# A minibinder for an Arthrobacter Hpt domain-containing protein

The target was an Hpt domain-containing protein from Arthrobacter.

Target sequence: MRKPHIGKPPLVSWTVQSTLRDDVADPAGYTSFIRTYTEMWPGRYGRLAHSIRVNDWDQAMDAALSLRSSSEMLGAVNLARLALAVEQAIRSRRLHAAGMLLPGLKSCGEDTMSVLLRGSKPAGQQHAGNRA

Starting binder: GLVRLLIRQLKVYTKTNAQDARDIAGALLDLMKRAGYKNERIIRFVESLRDMPEEERDTVRELLREYRRERRRRGGRMSDEEIERFLEDFLRR

Structure prediction before any mutation:
């Protein structure tokens, strides 16, 4: 439940997410935006994994860059770090190294999407009159 | 506000493929609709990002260069209203 604090970054940066919440302002809008982002994950991972398997280095680079930059925007710091490692392996034409990173990337992405979704949902506790 | 999120998404937009660019722009349009956002020029710009992502990539790069220059001229941060004015001025050309 609590994020790790042993010198490693959490799956999701609270500071980045707080800024995003402020920019969206509407809690329902924020929840919808996060849901949309998490729904993109299977396609993003699939595109990356497929392009690596078939040695389509241009598509693999595009998929890795897209994943890293989007993860950075949402504060998905571990996912962004792993996407960067994949990006570097692709840039060096190291097919085996890129492929070996994919299981860890997939697991990190699934955990990240779970954390984002849990953090975006109200607990169903909107009965109180604490409106602004 | 949403114009600040738009600026952040534009930075991602220049580094993403066409399919993801469509999804990113579509998500922002959904937020604008939910919020009742009214600026037609900015809405049409985001619709163009969704519909013609490859064609708009150079425009986005130029917009970001001018945005950084304007922010620096103002000594750092810009308010939501200043960002919206900047976007309107840029897109009017």
């Amino acid at each position: 439940m609590r994020k790790p604090h042993i010198g490693k970054p959490p799956l999701v940066s609270w500071t980045v997410q707080s800024t995003l919440r402020d920019d969206v302002a509407d809690p329902a809008g924020y929840t919808s935006f996060i849901r949309t982002y998490t729904e993109m994950w299977p396609g993003r991972y699939g595109r990356l994994a497929h392009s690596i398997r078939v040695n389509d280095w241009d598509q693999a680079m595009d998929a890795a860059l897209s994943l890293r930059s989007s993860s950075e925007m949402l504060g998905a710091v571990n996912l962004a770090r792993l996407a960067l490692a994949v990006e570097q392996a692709i840039r060096s034409r190291r097919l085996h190294a890129a492929g070996m990173l994919l299981p860890g990337l997939k697991s990190c992405g699934e955990d990240t999407m779970s954390v984002l979704l849990r953090g975006s949902k109200p607990a169903g506790q909107q009965h109180a009159g604490n409106r602004a | 506000g949403l114009v600040r999120l738009l600026i952040r998404q534009l930075k991602v937009y220049t580094k993403t493929n066409a399919q993801d660019a469509r999804d990113i722009a579509g998500a922002l349009l959904d937020l604008m609709k939910r919020a009742g956002y009214k600026n037609e020029r900015i809405i049409r710009f985001v619709e163009s990002l969704r519909d013609m992502p490859e064609e708009e990539r150079d425009t986005v790069r130029e917009l970001l260069r001018e945005y950084r220059r304007e922010r620096r001229r103002r000594g750092g941060r810009m308010s939501d209203e200043e960002i919206e004015r900047f976007l309107e001025d840029f897109l009017r050309r």

All the structures and binding effects described here were computed by a prediction model, not measured in a laboratory.

## Along the binder's helices

We began with R8→K/K15→Y in the binder's helix 1. R8 had formed a salt bridge with target D23, while K15 only grazed target L65, S66 and S69. This mutant was predicted to improve binding and became the current lead. K8 kept the bridge and added contact with target M73, and Y15 settled against target L65 and S66. A ring plausibly suited that uncharged patch, although the two edits shared the credit.

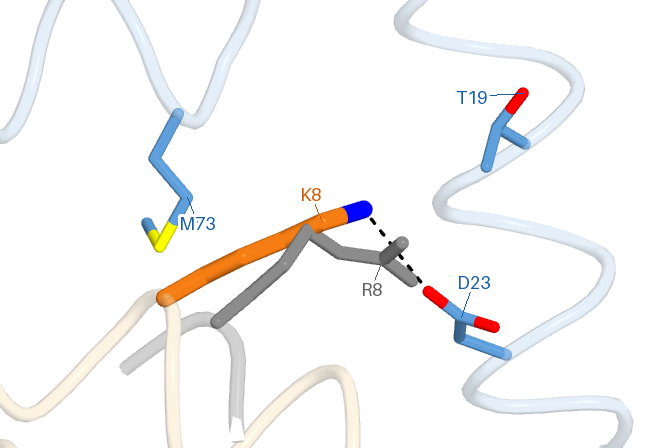
R8→K near target T19, D23 and M73, with the old side chain gray, the new one orange and target residues blue. In every panel, a dashed line is a polar contact in that particular model; the description keeps to bonds found in a majority of the models.

Next came L2→V/I24→V. L2, in helix 1, had brushed target D23 and V24, and I24, in helix 2, had rested on target Y37 and M40. The modelled interface deteriorated sharply. The binder's V24 no longer reached target M40, and G1 lost its backbone hydrogen bond to target D23. Either shortened side chain could have been responsible.

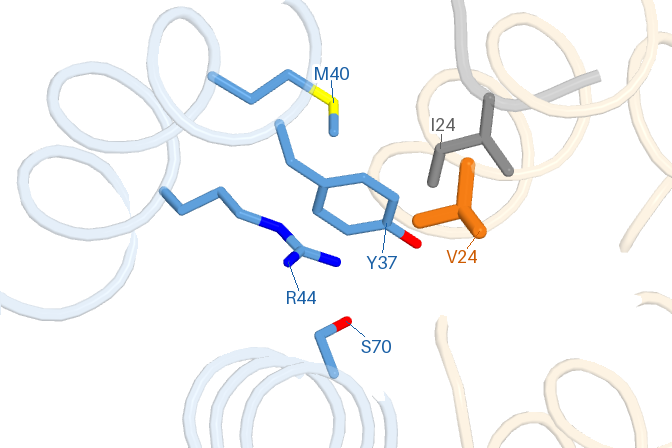
I24→V with target Y37, M40, R44 and S70.

L5→A/Y15→F changed the helix 1 residues lying against target F33 and against target L65 and S66, respectively. It ranked far below the current lead. F15 kept the tyrosine's packing, but A5 found no stable partner, making the loss of leucine's nonpolar bulk the likelier cause.

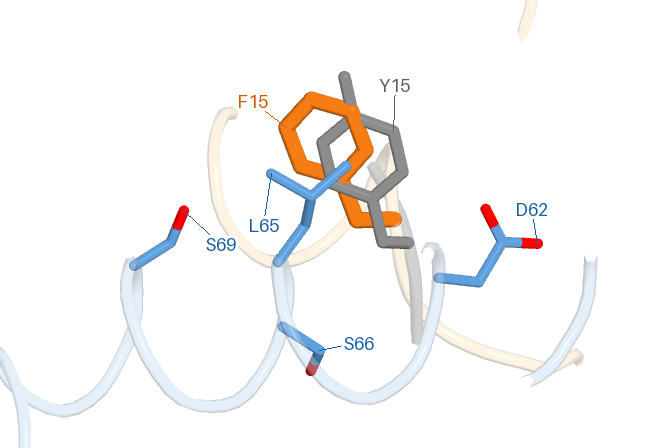
Y15→F with target D62, L65, S66 and S69.

Y15→N replaced the ring on target L65 and S66 with a small amide. This was computed to be unfavorable. N15 only skimmed the patch, suggesting that the ring's broad surface mattered.

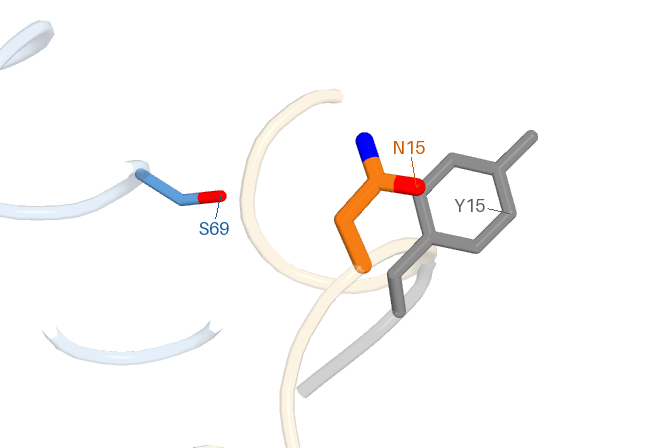
Y15→N near target S69, with the old binder overlaid on the new pose.

## The connecting loop and the helices on either side

In the loop between helices 1 and 2, T16→D changed a residue that hydrogen-bonded to target S66. The modelled interface improved, and this mutant became the current lead. D16 preserved that bond and added a salt bridge to target R44, while Y15's backbone gained a hydrogen bond to target R47. Binder D20 lost its bridge to that arginine, but a negative charge at 16 apparently repaid the cost.

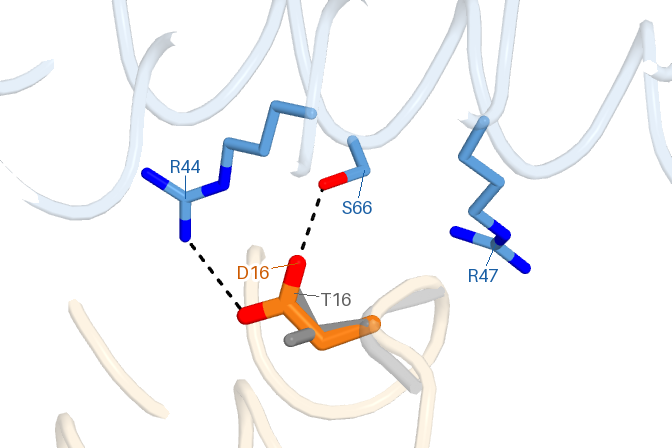
T16→D with target R44, R47 and S66.

G1→R/K8→W altered the N-terminal glycine, whose backbone bonded to target D23, and the lysine that bridged to the same aspartate and touched target M73. The pair was predicted to impair binding severely. R1 hardly met target D23, and W8 lay on target E72 and M73 with no salt bridge. Losing both polar links probably hurt.

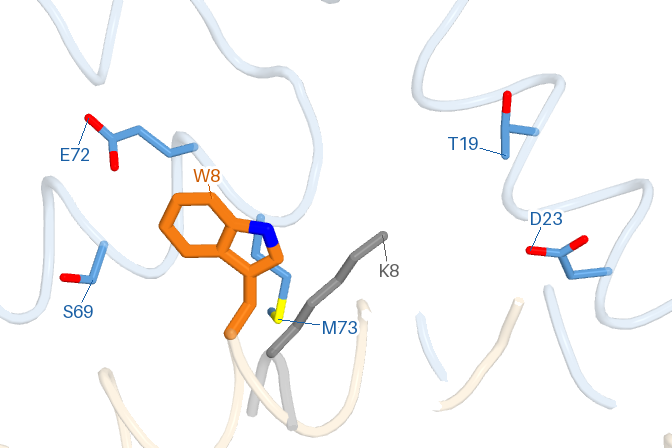
K8→W with target T19, D23, S69, E72 and M73.

On helix 2, L31→F enlarged a residue nestled among target V24, G29 and F33. The mutant ranked much lower. F31 retained only target G29, so the rigid ring seemed a poor fit where a branched leucine had reached all three.

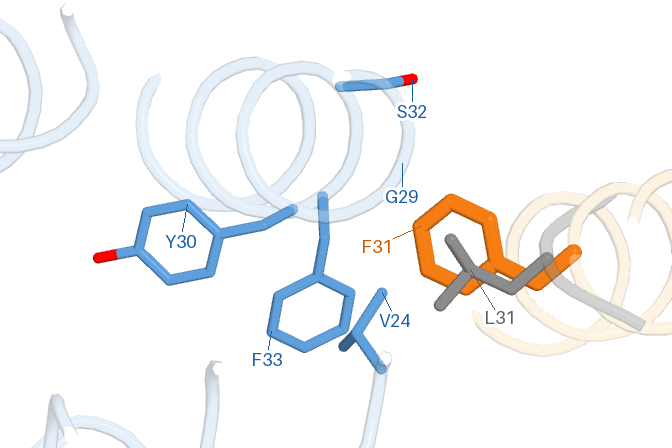
L31→F with target V24, G29, Y30, S32 and F33.

G1→M/Y15→D combined edits to the glycine bonded to target D23 and the tyrosine contacting target R47, L65 and S66. The result was computed to be strongly unfavorable. M1 still made a backbone bond. D15 touched target L65 and hydrogen-bonded to target S69, but let go of the other two partners. Losing the ring may have contributed, though this pair could not separate the effects.

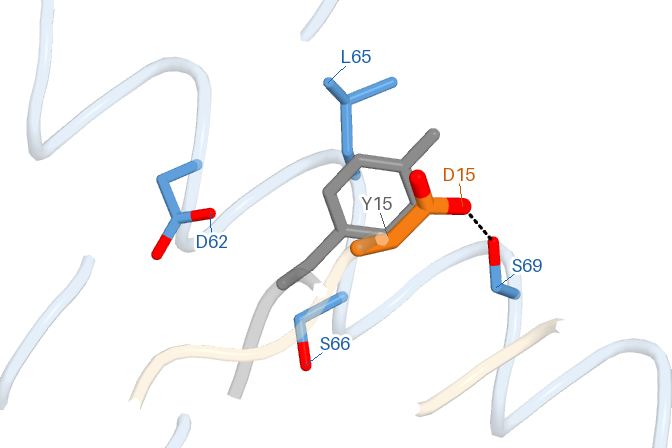
Y15→D with target D62, L65, S66 and S69.

## Position 16 and the N-terminal stretch

D16→N removed the charge from the residue that engaged target R44 and S66. It ranked lower than the current lead. N16 hydrogen-bonded to both partners but could not form a salt bridge. Since the two side chains are so alike in shape, charge was the likely difference.

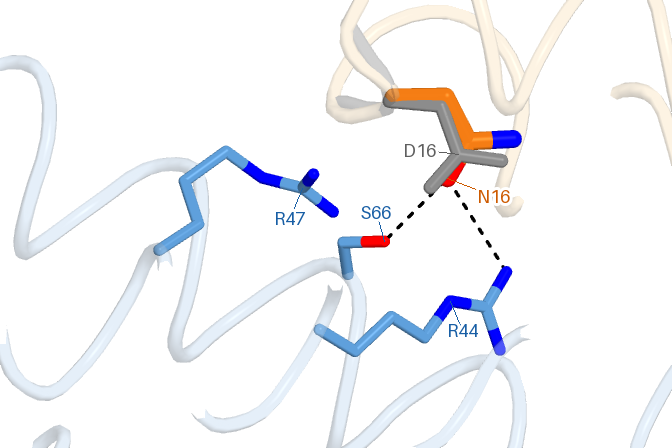
D16→N with target R44, R47 and S66.

G1→M was then made alone, at the backbone contact with target D23. Predicted binding was greatly impaired. That bond survived, and small shifts elsewhere offered no clear explanation. This edit could therefore have accounted for the earlier G1→M/Y15→D result by itself.

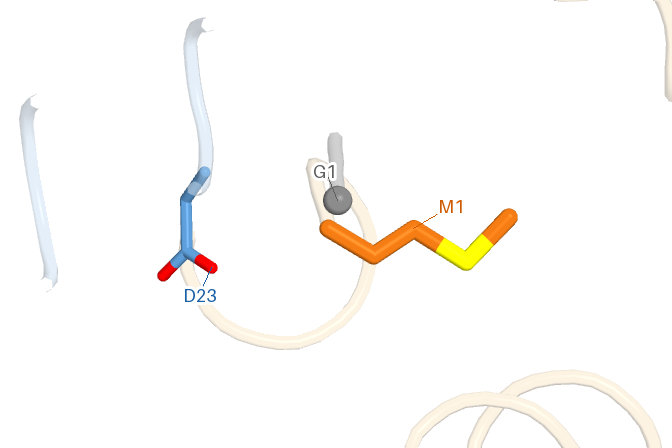
G1→M beside target D23.

With D16→S, a short hydroxyl side chain replaced the aspartate held by target R44 and S66. The modelled interface deteriorated. S16 hydrogen-bonded only to the arginine, and although binder D20 picked up a salt bridge there, it apparently could not compensate.

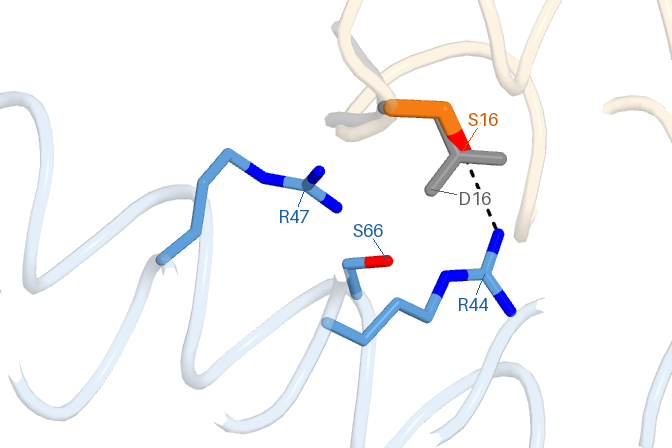
D16→S with target R44, R47 and S66.

R4→A trimmed a helix 1 arginine that leaned on target D23. This was predicted to impair binding. A4 scarcely reached the aspartate, so the arginine's length, and perhaps its charge, seemed useful even without a salt bridge.

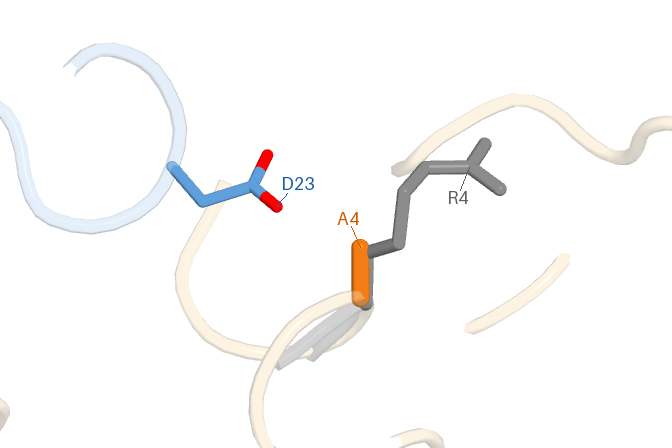
R4→A beside target D23.

In L5→A/K8→R, the leucine had been contacting target L20 and F33, and the lysine target D23 and M73. The mutant fell far down the ranking. A5 again had no lasting contact, and R8 touched only target M73. Both mutants containing A5 had now fared badly, which implicated the missing leucine without isolating it.

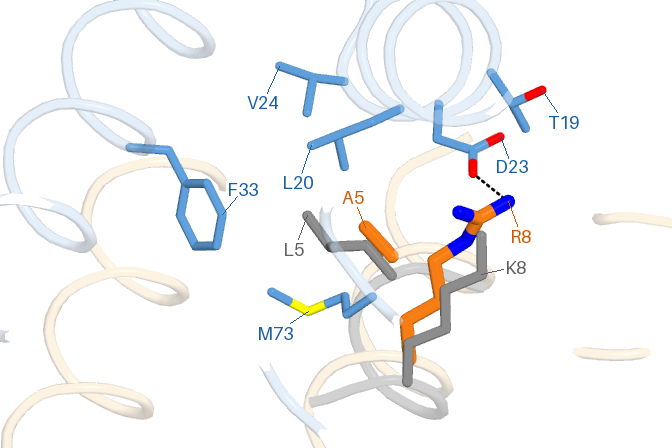
L5→A/K8→R with target T19, L20, D23, V24, F33 and M73.

R4→K/L5→E changed the neighbors resting on target D23 and on target L20 and F33. The computed effect was highly unfavorable. No reliable pose emerged, so new contacts could not be read. Placing a carboxylate against a nonpolar patch was a plausible cause.

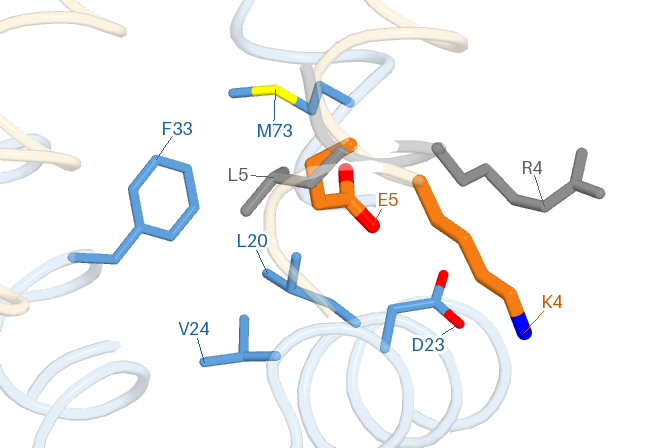
R4→K/L5→E with target L20, D23, V24, F33 and M73.

K8→R/Y15→K restored two starting residues, replacing the lysine on target D23 and M73 and the tyrosine on target R47, L65 and S66. The modelled interface deteriorated markedly. R8 kept both partners, but K15 lost the tyrosine's contacts and sat near target R68, while D16 lost its salt bridge. Repulsion between like charges at position 15 may have unsettled the region.

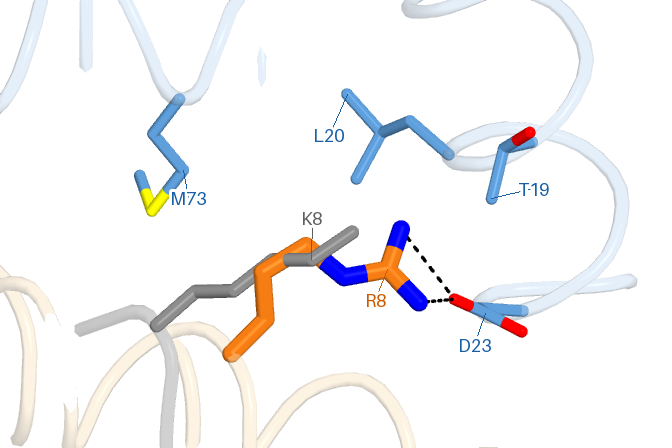
K8→R with target T19, L20, D23 and M73.

D16→G removed the side chain linking the loop to target R44 and S66. It was computed to be unfavorable. G16 made only glancing contact with target D62, and binder D20 bridged to target R44 and R47. As with threonine, asparagine and serine, a neutral residue seemed unable to match aspartate here.

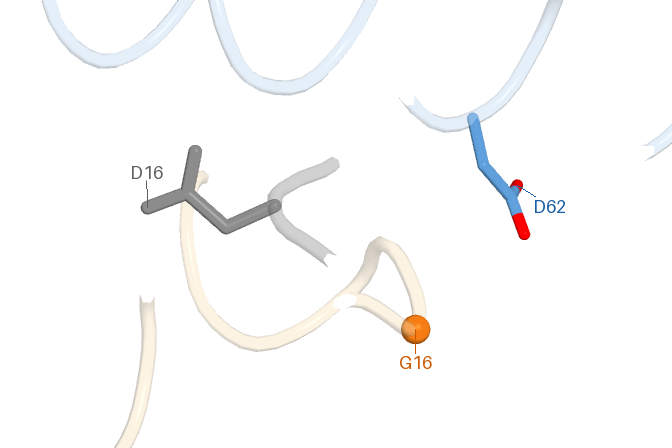
D16→G near target D62, with the old binder overlaid on the new pose.

## Around target M73 and R47

Q9→M/N17→S changed a helix 1 glutamine lying on target M73 and a loop asparagine at the fringe of target R47. The mutant ranked higher and became the current lead. M9 itself barely reached the methionine, but S17 rested against the arginine. Binder V12 gained contact with target M73, and binder I24 and A27 with target F33. The benefit may have come from a subtle reseating of both helices, with neither edit tested alone.

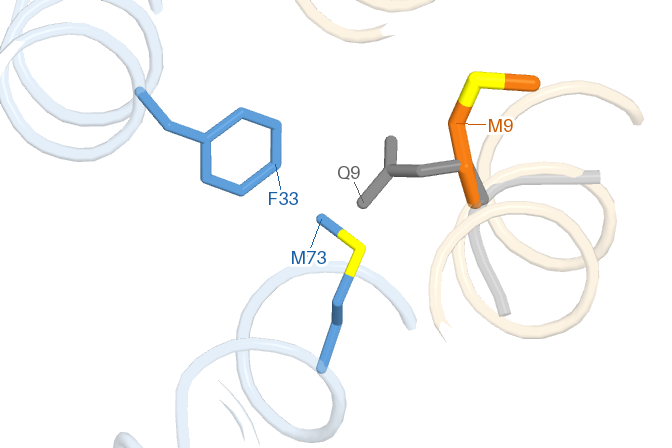
Q9→M with target F33 and M73.

G1→N/V12→M involved the glycine bonded to target D23 and a helix 1 valine set against target S69, S70 and M73. The pair was predicted to impair binding. Both new residues kept those contacts, but binder L2 and R4 lost theirs with target D23. A disturbed N-terminus was one possible reason, though the larger M12 could also have contributed.

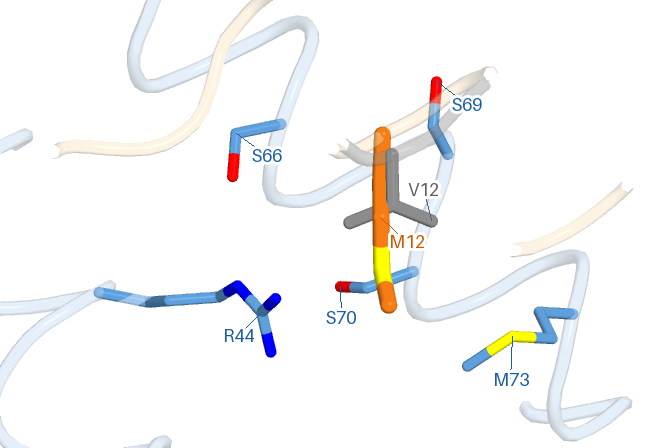
V12→M with target R44, S66, S69, S70 and M73.

S17→A took the hydroxyl off the loop serine touching target R47. The ranking was essentially unchanged, and the current lead kept its serine. A17 made the same contact, suggesting that the hydroxyl was dispensable.

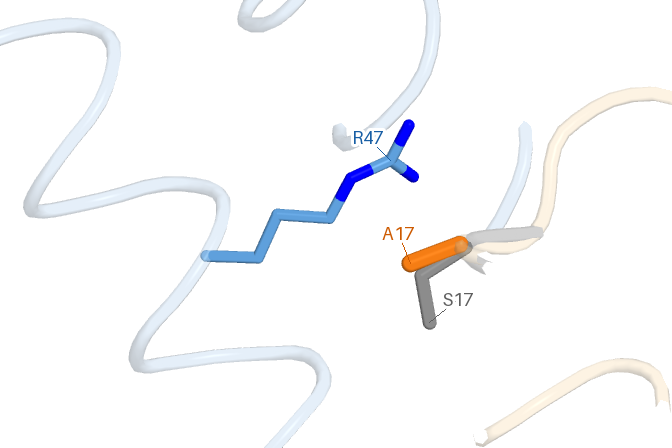
S17→A beside target R47.

## What this target wants from a binder

The best design carried R8→K/Q9→M/K15→Y/T16→D/N17→S. It ranked far above the start, and its interface was predicted with confidence.

Final binder: GLVRLLIKMLKVYTYDSAQDARDIAGALLDLMKRAGYKNERIIRFVESLRDMPEEERDTVRELLREYRRERRRRGGRMSDEEIERFLEDFLRR

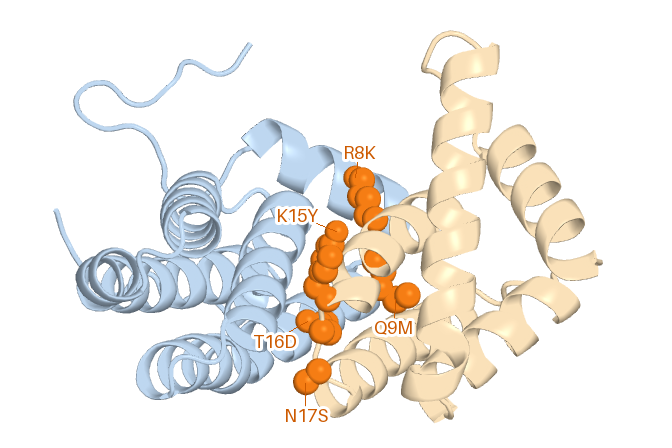
The final complex, with the target pale blue, the binder pale orange and side chains that differ from the start shown as orange spheres.

Around target D23, the predictions favored backbone hydrogen bonds from binder G1 and L2, a long side chain at R4 and a salt bridge from K8. Every mutant that replaced the glycine ranked lower, for reasons the contacts did not fully explain.

Around target F33, they favored aliphatic side chains. Binder L5 also reached target L20 and M73, I24 reached target M40, and L31 fitted against target V24 and G29. Binder A27 added packing nearby, and R34 bridged to target D26.

Along the target's stretch from L65 to M73, the preferred binder had a compact V12 and an aromatic Y15. In the loop, the clearest predicted preference was for aspartate at 16, pairing with target R44 and S66, while serine or alanine served equally at 17.

The predictions argued against a neutral residue at binder position 16, asparagine at 15, alanine at 4, methionine at 1 and phenylalanine at 31. Less directly, through paired edits, they also discouraged shrinking or charging L5, shortening I24, and placing tryptophan at 8 or a charge at 15.